Student: The target is the PX domain of mouse kinesin-like protein KIF16B: DPIKISIPRYVLCGQGKDEHFEFEVKISVLDETWTVFRRYSRFREMHKTLKLKYAELAALEFPPKKLFGNKDERVVAERRTHLEKYLREFFSVMLQSETSPLHINKVGLTLSKHT

The starting binder is this nanobody: EVQLVESGGGLVQAGGSLRLFCAASGFTLSNYVMAWLRQAPGKRREWVADISKDGDTDYADSVKDRFTISRDNAKNTVSLQMNSLKPEDTAIYFCARGDDPFLILFFPNFIPLLYWGQGTQVTVSS

Modelled complex:
């Protein structure tokens, strides 16, 4: 695959009422690597939005929303593992889908203007 | 027709503040992730901040704790409050619509130019 993705860790961010965990997402395209930090809810929003556009994504197992324990480190550690697996499957779908801007035949053009 | 119009830029001394606005027309802002990007002279475009449909925000490390992105879905606007400005914040600032949420989340420096405004200049003097 031309895109490699992993979630090696999570970090506690913010203070007081704004305290939350973010997942370190490491992305490699060819020989370039960069990192973004994203919280669980951003992945969930993405999944909900895109599964309506790409039917193959609806079949992927997305880690469930929890009403409680979002700040429980055991919950976050489980989410890290599940999100990492989900993202690898997600990018595999996006590279193979003919309508995706990341389709294997298009991904070079989509990313080339900015690298 | 989709349009994004940025405003609020100007000249400001280091340590000062500015508030940028992005007026959206031709689409319902509440249906999209929205972002601010910037481009300094001779530099590549740089993602600054984005805000999800539910109001969750993320920031580039260089602006974290100094900049605040917000949205007003009723007015179809996005804003960027910029505090503690530094000369390295000098750039043209662009508002962008996130048509591909995965590009915003994982490839923020690669957001396509199709739905960008003309930009607003921010100049921070030392």
């Amino acid at each position: 695959d031309p895109i490699k993705i992993s979630i090696p860790r999570y970090v506690l961010c913010g203070q007081g009422k704004d305290e939350h965990f973010e997942f370190e997402v490491k992305i490699s395209v060819l020989d370039e690597t960069w990192t973004v930090f994203r919280r669980y809810s951003r992945f969930r929003e993405m999944h909900k939005t895109l599964k309506l556009k790409y039917a193959e994504l609806a079949a992927l197992e997305f880690p469930p929303k929890k009403l409680f324990g979002n700040k429980d480190e055991r919950v976050v550690a489980e989410r890290r593992t599940h999100l990492e697996k989900y993202l690898r499957e997600f990018f595999s779908v996006m590279l193979q889908s003919e309508t995706s801007p990341l389709h294997i035949n298009k991904v070079g053009l989509t990313l080339s203007k900015h690298t | 027709e989709v349009q994004l119009v940025e405003s609020g830029g100007g000249l400001v001394q280091a340590g000062g503040s500015l508030r940028l606005f992005c007026a959206a027309s031709g689409f319902t802002l509440s249906n999209y992730v929205m972002a601010w990007l910037r481009q300094a002279p001779g530099k590549r475009r740089e993602w600054v901040a984005d805000i999800s449909k539910d109001g969750d925000t993320d920031y580039a490390d260089s602006v974290k704790d100094r900049f605040t992105i917000s949205r007003d879905n009723a007015k179809n606007t996005v804003s960027l409050q910029m505090n503690s400005l530094k000369p390295e914040d000098t750039a043209i600032y662009f508002c962008a619509r996130g048509d591909d949420p995965f590009l915003i989340l994982f490839f923020p420096n690669f957001i396509p130019l199709l739905y960008w405004g003309q930009g607003t200049q921010v100049t921070v003097s030392s």

Where do they meet?

Tutor: Numbering each chain sequentially, the binder's CDR3 lays F102, F106 and F107 against a hydrophobic surface including target I27, M46, F90 and F91. CDR2 faces a polar patch around target R38, R42 and E45. All structures and outcomes here are computed predictions, not laboratory measurements.

Student: What happens in the first trial, F to V at position 102?

Tutor: Binder F102 rests on target L50, F90, M94, P101 and L102. Predicted affinity is essentially unchanged, so the start remains the running best. Valine touches target F90, F91 and L102, and new contacts elsewhere may offset its shorter reach.

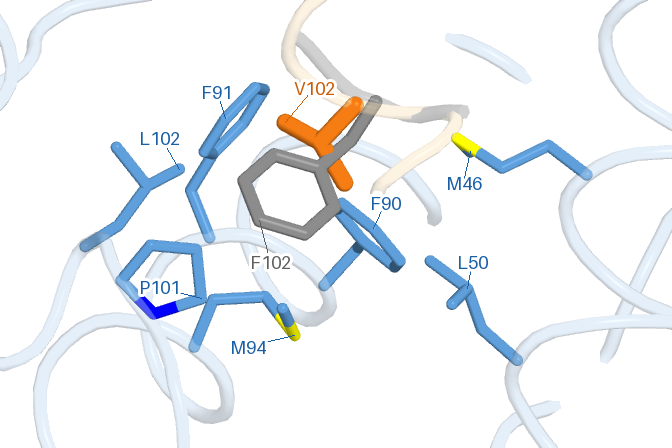
F to V at position 102, old side chain gray and new orange, with target residues including F90, F91 and L102 in blue. Throughout, dashed lines are the polar contacts of just the one model drawn; a bond that most other predictions lack is treated as absent in the text.

Student: And I to E at position 111?

Tutor: Binder I111 only grazes target H114. Predicted affinity decreases sharply, and no reliable pose emerges. That faint contact doesn't explain the loss.

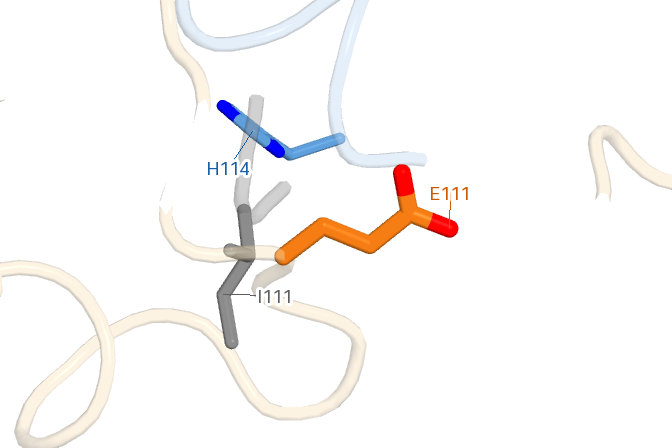
I to E at position 111, beside target H114.

Student: What about S to Y at position 52 with D to E at position 56?

Tutor: Binder S52 lies against target R42, and binder D56 hydrogen-bonds to target S41. Predicted affinity decreases greatly, leaving the binder's placement uncertain. Tyrosine may crowd the patch, but neither swap is tested alone.

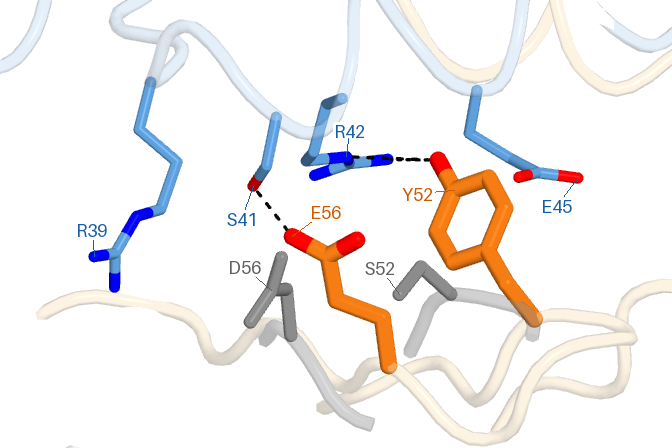
S to Y at position 52 and D to E at position 56, near target S41, R42 and E45.

Student: D to E at position 54?

Tutor: Binder D54 sits near target E45, another negative charge. Predicted affinity increases, making this the running best. The like charges stay close, but the new residue gains a backbone hydrogen bond with target E45, perhaps because its extra length lets the loop settle.

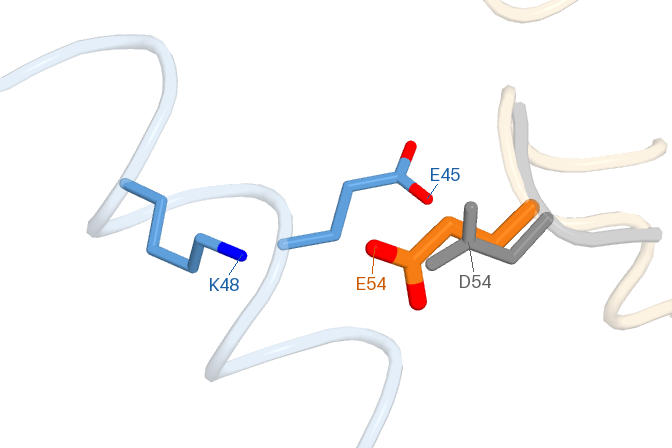
D to E at position 54, with target E45 and K48.

Student: How does D to W at position 100 fare?

Tutor: Binder D100 forms a salt bridge with target K53 and touches target P101. There is a large decrease in predicted affinity, with no dependable pose. Trading a charge pair for a bulky ring is a plausible cause.

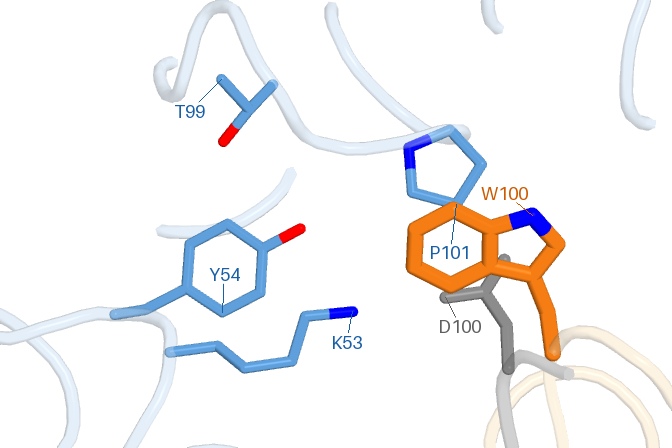
D to W at position 100, near target K53 and P101.

Student: And L to R at position 103?

Tutor: Binder L103 nestles against target P101 and L102. Predicted affinity decreases steeply. Arginine merely brushes target P101 and T110, suggesting that a charged side chain cannot replace this nonpolar packing.

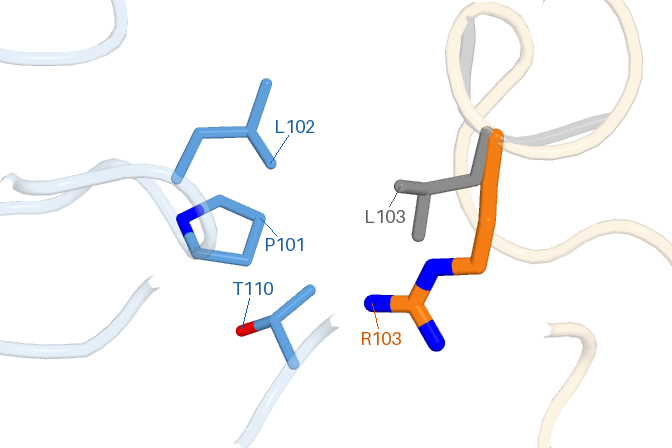
L to R at position 103, with target P101, L102 and T110.

Student: What does F to L at position 102 do?

Tutor: In the running best, the ring touches target M46 as well as its original partners. Predicted affinity decreases. Leucine reaches only target F90, F91 and L102. Valine made those same contacts without penalty in the starting design, so lost packing is at most a partial explanation.

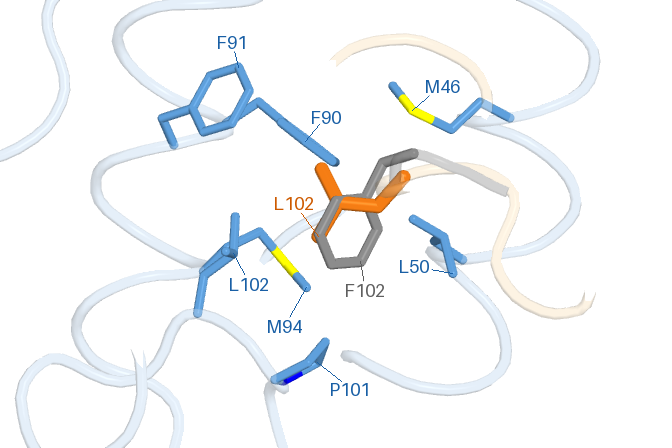
F to L at position 102, among target M46, F90, F91 and L102.

Student: F to W at position 110?

Tutor: Binder F110 leans on target W34 and L111. Predicted affinity holds about level, and the swap is not kept. Tryptophan lies along target L111, S112 and K113 and leaves W34, apparently an even trade.

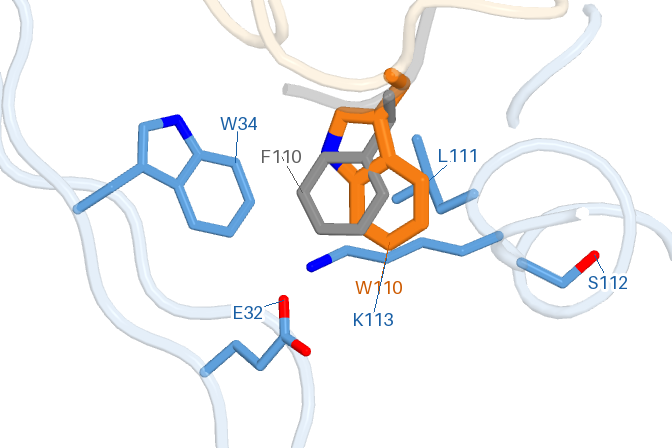
F to W at position 110, near target W34, L111 and K113.

Student: What about K to I at position 53?

Tutor: Binder K53 hydrogen-bonds to target T49 and meets target E45 through packing and a backbone hydrogen bond. Predicted affinity increases, and the swap joins the running best. Isoleucine keeps both contacts with target E45 but loses T49. The positive charge seems dispensable, though the contacts don't explain the gain.

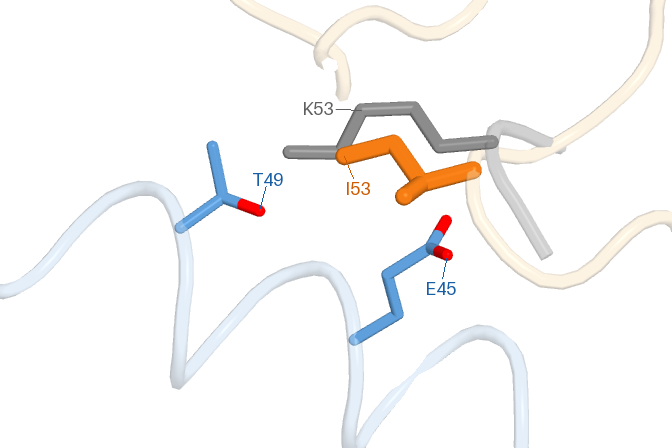
K to I at position 53, with target E45 and T49.

Student: And F to Y at position 107?

Tutor: Binder F107 is surrounded by target I3, I27, W34, F91, L102 and L111. Predicted affinity decreases sharply, and the pose becomes unreliable. This greasy pocket probably offers tyrosine's hydroxyl nothing to repay its removal from water.

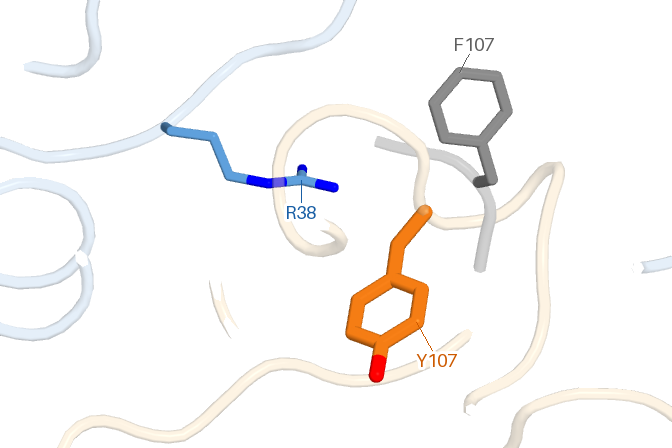
F to Y at position 107, with the old binder laid onto the new pose and target R38 drawn.

Student: How about E to D at position 54?

Tutor: Binder E54 now has a salt bridge to target R44, besides its backbone hydrogen bond with target E45. The reversal brings a large decrease in predicted affinity. Aspartate keeps the hydrogen bond but loses the bridge, and binder I53 loses its contacts with target E45. As in the earlier trial here, the longer side chain seems to fit better.

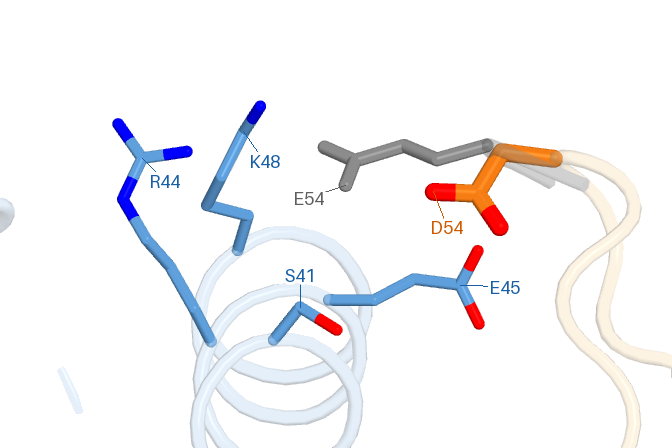
E to D at position 54, near target R44, E45 and K48.

Student: S to W at position 52 together with F to V at position 106?

Tutor: Binder S52 touches target R42, while binder F106 sits among target V25, I27, F43, M46, L87 and F91. Predicted affinity decreases greatly, and the pose shifts. Tryptophan meets target R42 and E45. Valine retains a backbone hydrogen bond with target W34 but packs only against I27 and F91. An underfilled pocket, crowding in CDR2, or both could be responsible.

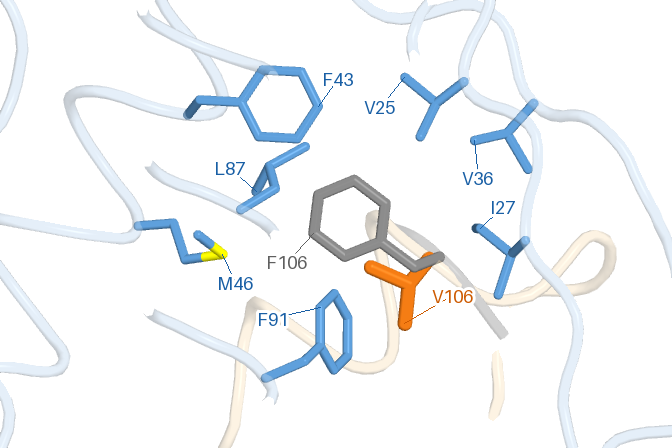
F to V at position 106, among target I27, F43, M46 and F91.

Student: L to I at position 105 together with F to K at position 110?

Tutor: Binder L105 contacts target R38, R42 and M46, with a backbone hydrogen bond to R38. Binder F110 now rests on target L111. Predicted affinity increases slightly, and both swaps carry forward. Isoleucine preserves leucine's contacts, while lysine lies against target W34 and L111 and forms a salt bridge with E32. That bridge may help, but neither swap can be credited alone.

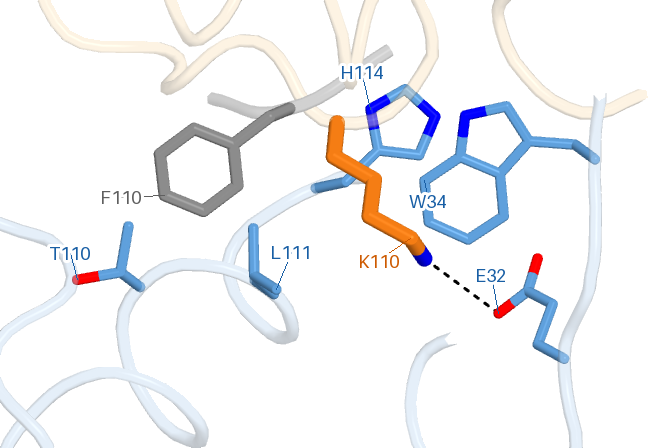
F to K at position 110, with target E32, W34 and L111.

Student: And D to I at position 56?

Tutor: Binder D56 hydrogen-bonds to target S41 and touches R42. A slight increase in predicted affinity makes this the running best. Isoleucine lies against target R39, S41 and R42. Arginines have nonpolar stems, so broader packing may outweigh the lost hydrogen bond.

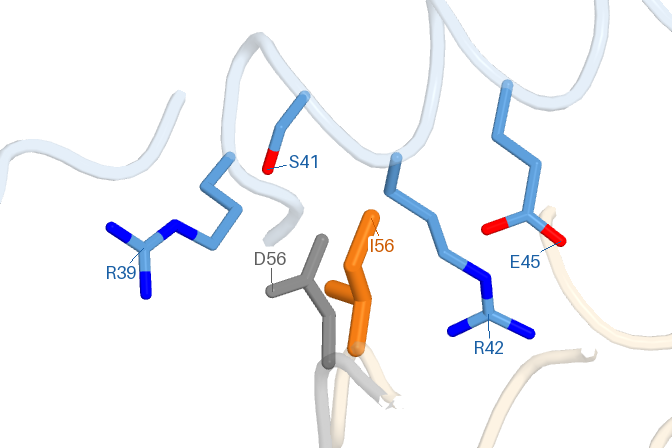
D to I at position 56, near target R39, S41 and R42.

Student: Which design is best overall?

Tutor: This one: EVQLVESGGGLVQAGGSLRLFCAASGFTLSNYVMAWLRQAPGKRREWVADISIEGITDYADSVKDRFTISRDNAKNTVSLQMNSLKPEDTAIYFCARGDDPFLIIFFPNKIPLLYWGQGTQVTVSS

It carries K to I at position 53, D to E at position 54, D to I at position 56, L to I at position 105 and F to K at position 110. Predicted affinity increases greatly over the start, and the interface is modelled with confidence.

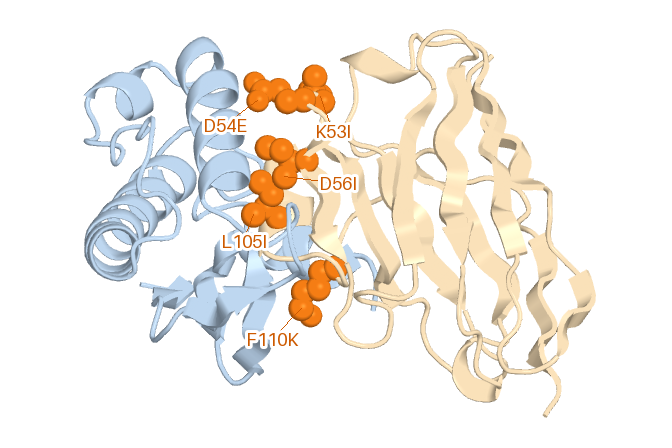
The final complex, target pale blue and binder pale orange, with side chains that differ from the start as orange spheres.

Student: So what does this target want from a binder?

Tutor: The predictions favor a hydrophobic CDR3 core, with binder F106 and F107 in their nonpolar pockets, L103 alongside, and isoleucine or leucine at 105. Position 102 keeps phenylalanine, though valine is tolerated in the starting design. Position 110 accepts an aromatic ring or, alongside binder I105, a lysine reaching target E32.

At the polar patch, binder D50 and D58 supply acids for target arginines, though no trial tests them. The predictions favor glutamate over aspartate at 54, isoleucine at 53 and, slightly, isoleucine at 56. They argue against arginine at 103, glutamate at 111, tyrosine at 107, leucine at 102, and tryptophan in place of binder D100. Bulky rings at 52 and valine at 106 also look unfavorable, but that evidence comes only from paired swaps.